Nanobody substitutions against a Rap1a immunity protein domain-containing protein

The target is a Rap1a immunity protein domain-containing protein from Rhodobacterales: MSAICAIYPQESAAEGFTGSEFTEWSEAGQNNYIETSVTMAGMVFSQTHPSVATCINYWYFASASGDSEVKMIRDTVEQYNTAHPSGVILAVILRECPLDS

The starting nanobody, numbered sequentially along the chain: QVQLVESGGGLVQAGGSLRLSCAASGFTDNVWRMEWYRQAPGKEREGVASIYINGHGTRYADSVKGRFTISRDNAKNTVYLQMNSLKPEDTAVYYCNVETLDEGLVFYDYWGQGTQVTVSA

All structures and effects on binding described here are computational predictions, not measurements.

The first design, L105→W/D109→T, underperforms the starting nanobody in silico by a wide margin. Originally, L105 in CDR3 rests against target Y80, G87 and V88, while D109 forms a salt bridge with target R95. The variant cannot be placed reliably, so crowding by the indole and loss of the charge pair are only plausible causes.

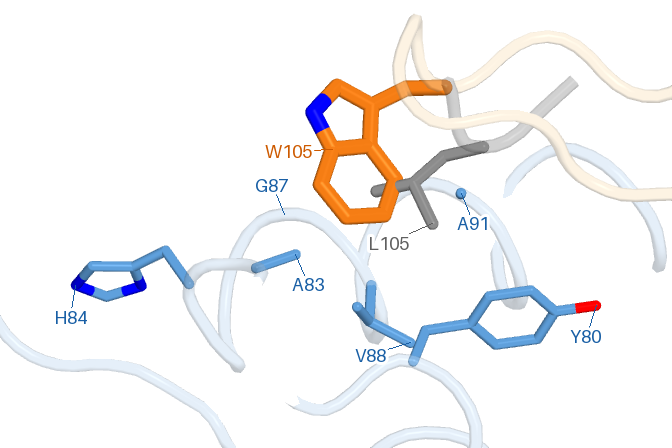
L105→W beside target Y80, G87 and V88, with the old side chain gray, the new one orange and target residues blue. In every panel, a dashed line is a polar contact in that particular model; the text follows the consensus of the predictions, so the two can differ.

Y52→F/L105→I is computed to be unfavorable. The CDR2 ring at 52 lies against target M72 with or without its hydroxyl. Isoleucine at 105 keeps target Y80 and V88 but exchanges G87 for A83 and A91, suggesting that a β-branched chain settles differently over the glycine. The starting sequence remains the incumbent.

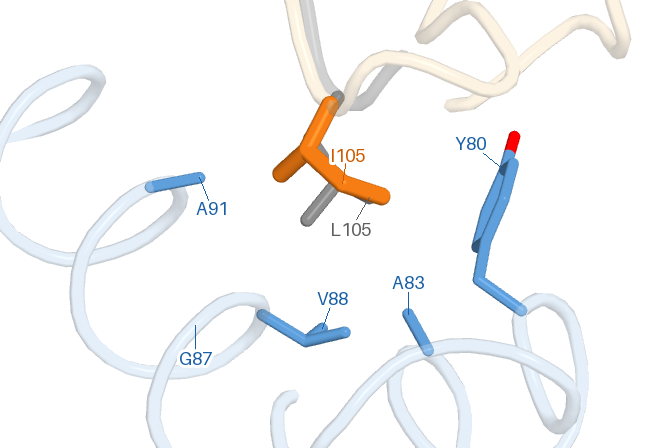
L105→I among target Y80, A83, G87, V88 and A91.

L105→R/F107→Y underperforms severely in silico. The incumbent's F107 covers target A91, V92 and R95, continuing the largely nonpolar contact made by its L105. Adding a charge and a hydroxyl there probably makes burial costly, though there is no trustworthy pose to inspect.

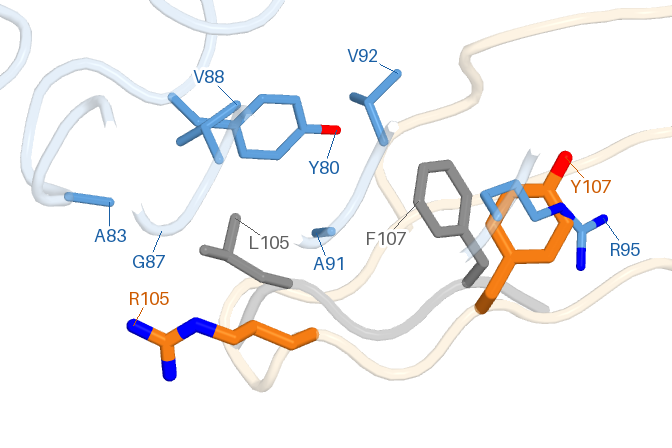
L105→R/F107→Y laid onto the earlier pose, near target Y80, V88, A91, V92 and R95.

Y52→F/F107→W outperforms the incumbent in silico, and both substitutions carry forward. W107 retains target A91, V92 and R95 and adds a hydrogen bond to the A91 backbone, something a phenyl ring cannot offer. F52 stays on target M72. In CDR1, N30 and V31 gain backbone hydrogen bonds to target Y80 and Q79, respectively, while Y80 loses its bond to binder L101 and its contact with binder L105. The indole is an attractive explanation, but its contribution is not isolated.

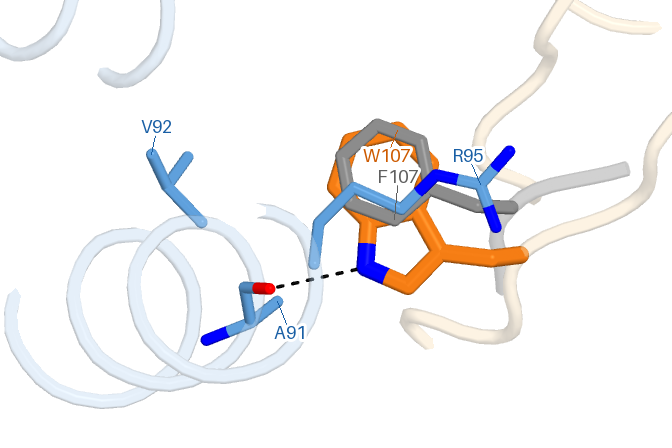
F107→W against target A91, V92 and R95.

E99→D/Y108→L is computed to be roughly neutral and is not kept. The shorter acid at 99 preserves the salt bridge to target R95 but no longer packs against it. Binder Y108 only grazed that arginine, and leucine makes no lasting contact. Keeping the charge pair may be why so little changes.

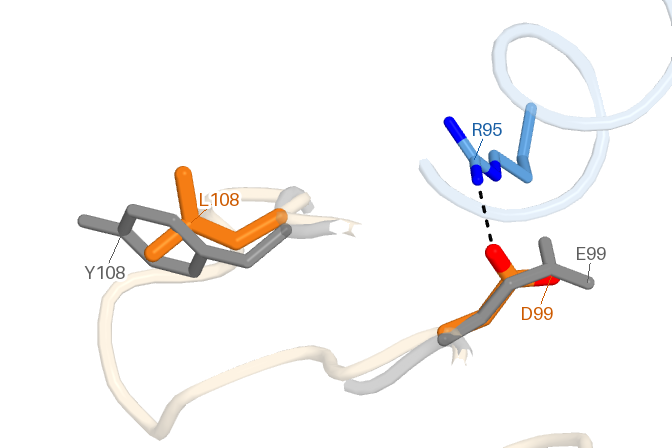
E99→D/Y108→L around target R95.

With L101→P/L105→F, the design underperforms heavily in silico. Binder L101 touched target Y80 and A91, whereas proline reaches only Y80. Phenylalanine at 105 keeps target V88 but leaves A83 and G87 for Y80 and A91, and CDR1 loses N30's hold on target Y80. A stiffer, bulkier CDR3 may be disturbing the neighboring loop.

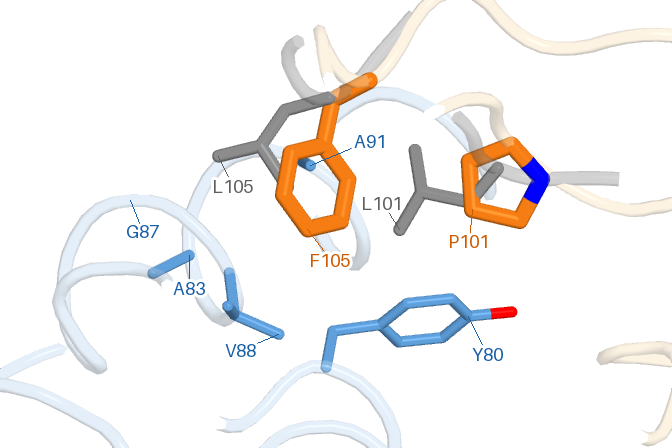
L101→P/L105→F with target Y80, A83, G87, V88 and A91.

V31→H/L101→F/D109→E is computed to be strongly unfavorable. In the incumbent, these positions supply a backbone hydrogen bond to target Q79, packing on Y80 and A91, and a salt bridge to R95. All three side chains grow, which could strain the fit, but no dependable complex emerges to show where.

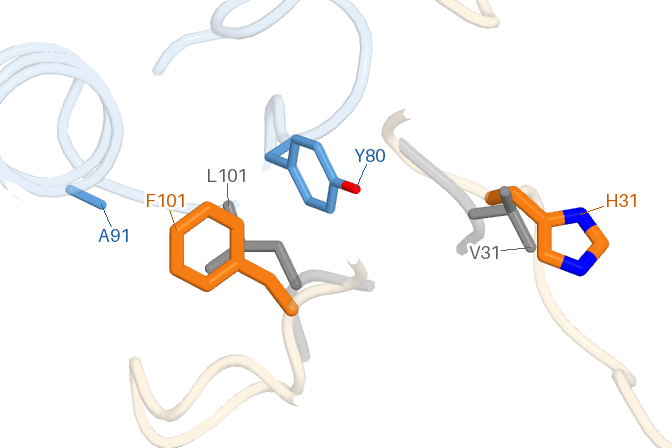
V31→H and L101→F superimposed on the earlier pose, beside target Y80 and A91.

F52→H/I53→V/L105→K underperforms in silico. Histidine still meets target M72, and valine brushes target Q79 where isoleucine had no steady partner. The clearest change is at 105, where lysine abandons leucine's contacts with target A83, G87 and V88, presumably because its charge is better accommodated in water.

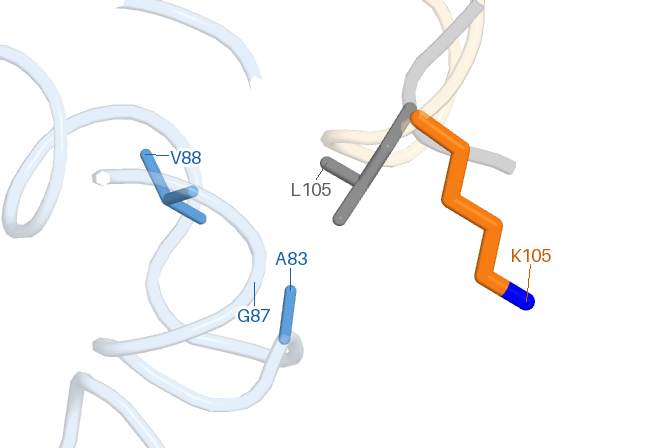
L105→K near target A83, G87 and V88.

The pair N30→L/L105→N is computed to be very unfavorable. Leucine at 30 preserves the backbone bond and packing with target Y80 and also reaches Q79, although binder V31 loses its bond to that glutamine. Asparagine at 105 gives up target A83, G87 and V88 for A91 alone. A polar amide seems a poor match for that nonpolar patch.

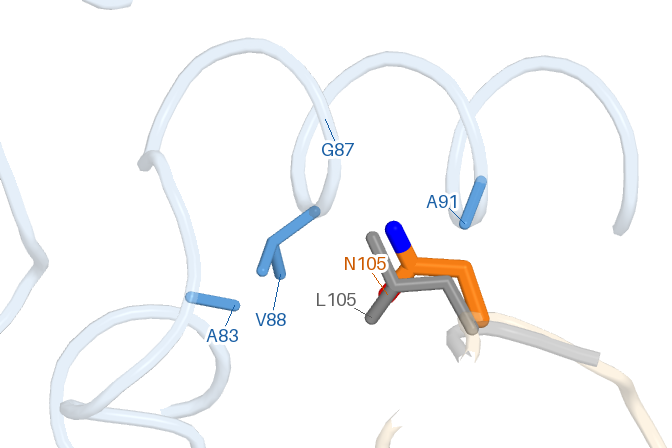
L105→N with target A83, G87, V88 and A91.

F52→N/L101→F/L105→M underperforms the incumbent in silico. Much of the local packing survives: N52 touches target M72, F101 keeps target Y80 and A91 and adds a backbone bond to Y80, and M105 loses only target A83. CDR1 rearranges, however, with N30 moving from target Y80 to Q79. These contacts do not single out a cause.

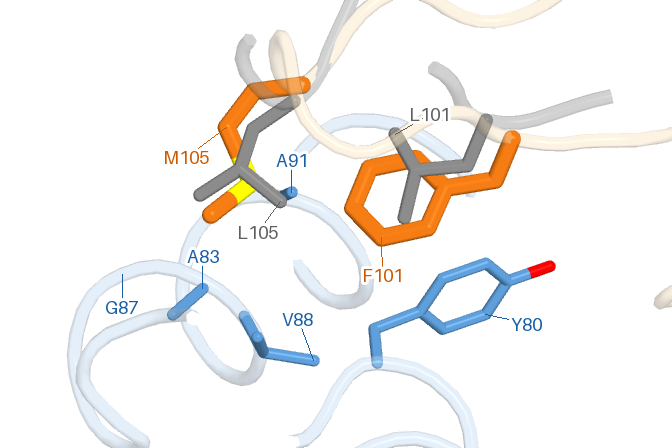
L101→F and L105→M among target Y80, A83, G87, V88 and A91.

F52→Y/W107→R/D109→N is computed to be highly unfavorable, and no convincing bound arrangement is found. Position 52 merely reverts, but the other substitutions remove the indole and an acid from beside target R95 while introducing a positive charge. Lost packing and electrostatic repulsion are reasonable suspects.

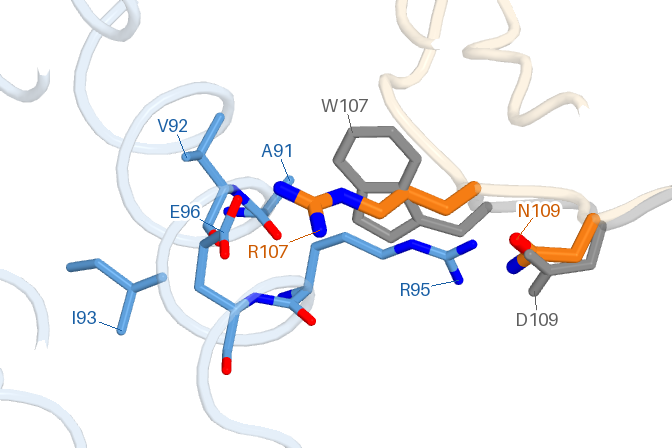
W107→R and D109→N laid onto the earlier pose, by target A91, V92, R95 and E96.

L105→V/D109→E underperforms sharply in silico. Valine only skims target A83, G87 and V88, where leucine was well seated, so it appears too short. Glutamate maintains the salt bridge to target R95, though its extra length could carry a cost of its own.

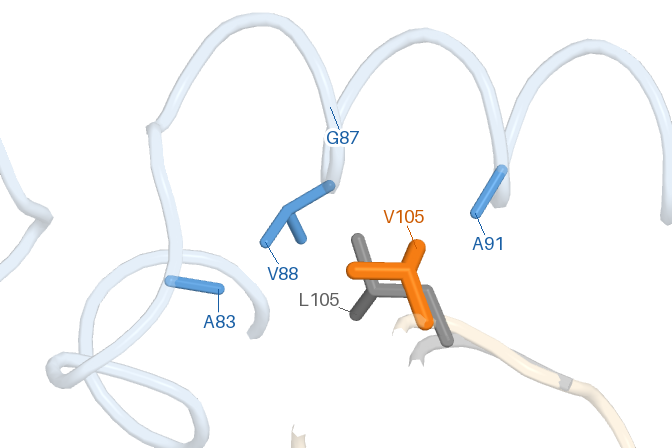
L105→V facing target A83, G87, V88 and A91.

V31→I/N54→S is computed to be favorable and becomes the incumbent. Binder N54 had only a glancing contact with target Q79, whereas serine packs against target D75 and Q79 and hydrogen-bonds to the D75 backbone. I31 keeps valine's backbone bond to target Q79, and L105 slips off target V88. The small hydroxyl side chain may let CDR2 nestle against the helix, although isoleucine could also contribute.

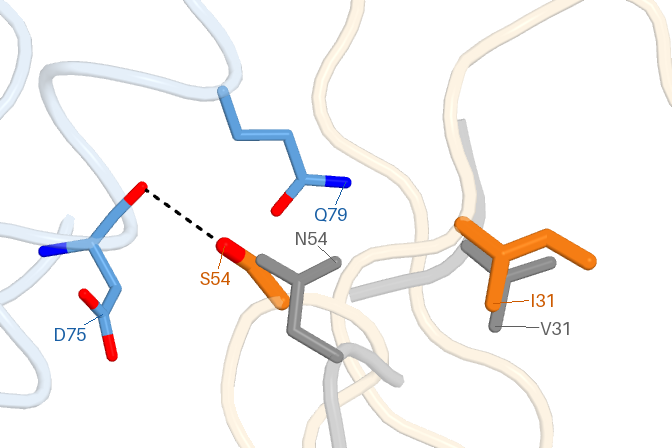
V31→I/N54→S next to target D75 and Q79.

N30→V/D102→S underperforms in silico. Valine retains asparagine's interactions with target Y80 and adds Q79, while neither residue at binder position 102 steadily engages the target. S54 stops packing on target D75, but otherwise the contacts offer little explanation.

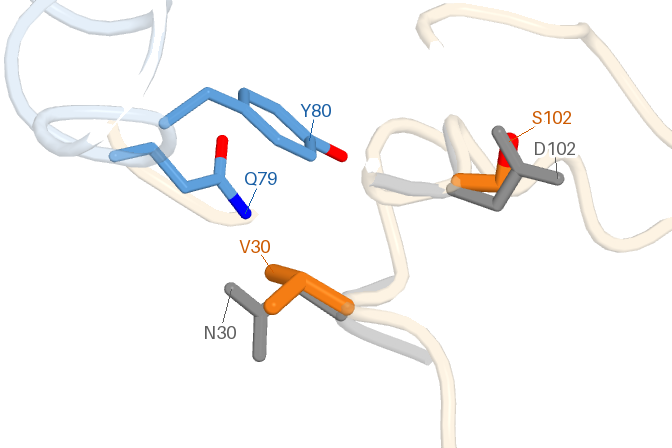
N30→V/D102→S with target Q79 and Y80.

For L101→V/L105→M, the computed effect is strongly unfavorable. Valine holds target Y80 but loses A91, and methionine moves from target A83 and G87 to P9, V88 and A91. Binder W32 also loses target Y80. Both replacements are hydrophobic, which suggests that shape matters here as well.

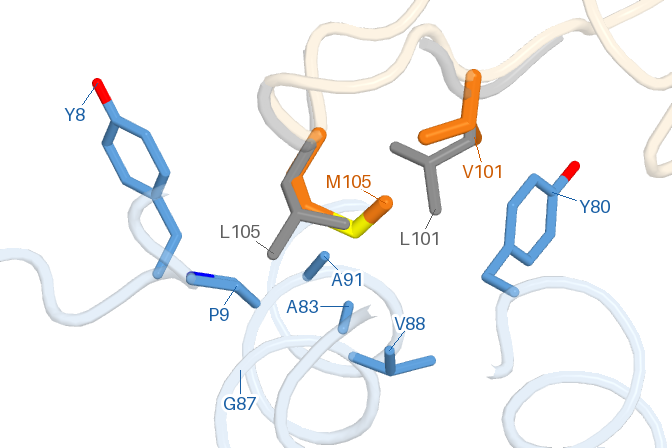
L101→V/L105→M amid target P9, Y80, A83, G87, V88 and A91.

S54→N/L101→E greatly underperforms in silico and leaves the binding mode unresolved. It removes the serine that bonded to target D75 and puts a carboxylate where leucine lay against target Y80 and A91. Burying that charge would probably be expensive.

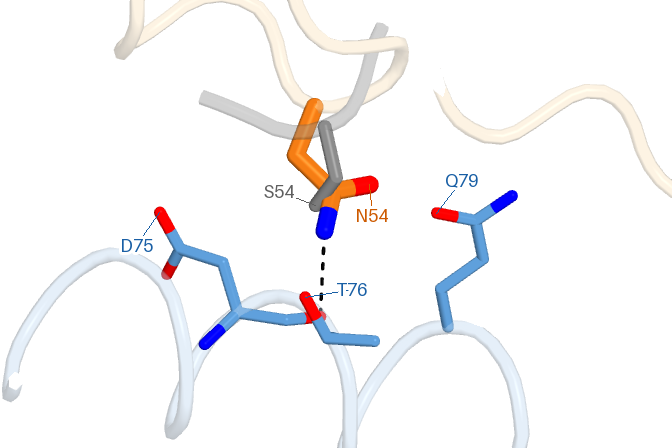
S54→N beside target D75, T76 and Q79.

N30→V/I53→G/S54→N outperforms the incumbent in silico and is adopted. The pose shifts: V30 keeps the backbone bond to target Y80 and now packs across T76, Q79 and Y80. G53 lightly touches target M72, where isoleucine had no stable contact, and N54 trades serine's packing on target D75 and Q79 for M72 while hydrogen-bonding to D75. Binder F52 gains target S68 and E69, W32 exchanges target T76 for I73, and I31 loses its bond to target Q79. Since N30→V and S54→N each appeared in losing designs, glycine may give CDR2 the freedom that makes them useful, but it is never tested alone.

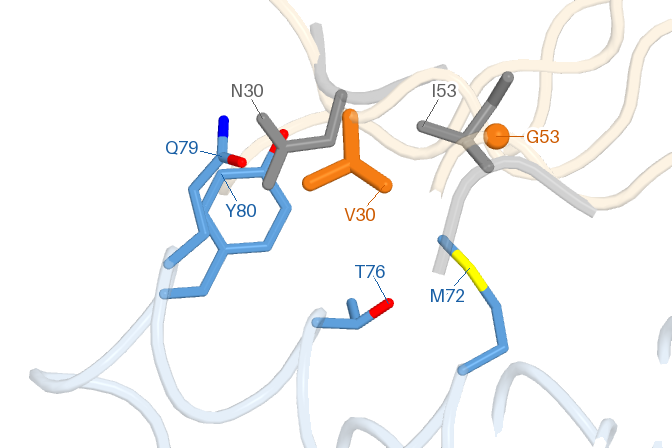
N30→V and I53→G near target M72, T76, Q79 and Y80, with the old binder laid onto the new pose.

This last design is the best overall and far outperforms the start in silico, with a confidently predicted interface. Its net substitutions are N30→V/V31→I/Y52→F/I53→G/F107→W, giving: QVQLVESGGGLVQAGGSLRLSCAASGFTDVIWRMEWYRQAPGKEREGVASIFGNGHGTRYADSVKGRFTISRDNAKNTVYLQMNSLKPEDTAVYYCNVETLDEGLVWYDYWGQGTQVTVSA

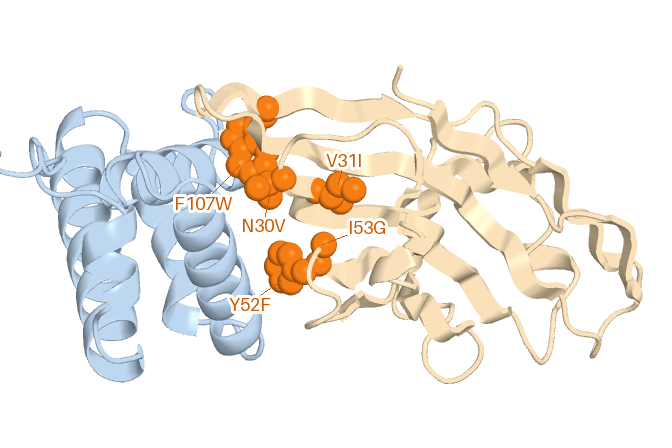
The final complex, with the target pale blue, the binder pale orange and side chains that differ from the start as orange spheres.

The predictions favor a binder that lays well-fitted hydrophobic side chains along the target's helices, with complementary charges alongside. In CDR3, that means tryptophan at 107 over target A91, V92 and R95, leucine at 105 on target G87 and V88, and leucine at 101 by target Y80. Target R95 is best met by aspartate at binder position 109 and either acid at 99, while binder R33 pairs with target E96. In the other loops, the preferred arrangement has aromatic W32 and F52 on target M72, V30 against target T76, Q79 and Y80 in combination with G53, and a small polar residue at 54 bonding to target D75.

The predictions argue against charged or polar replacements for either CDR3 leucine, changes to their size or branching, and a positive charge at 107 or loss of the aspartate beside target R95. Every design altering binder position 101, 105 or 109 underperforms in silico, although each carries other substitutions too, so the recurring pattern is stronger evidence than any single case.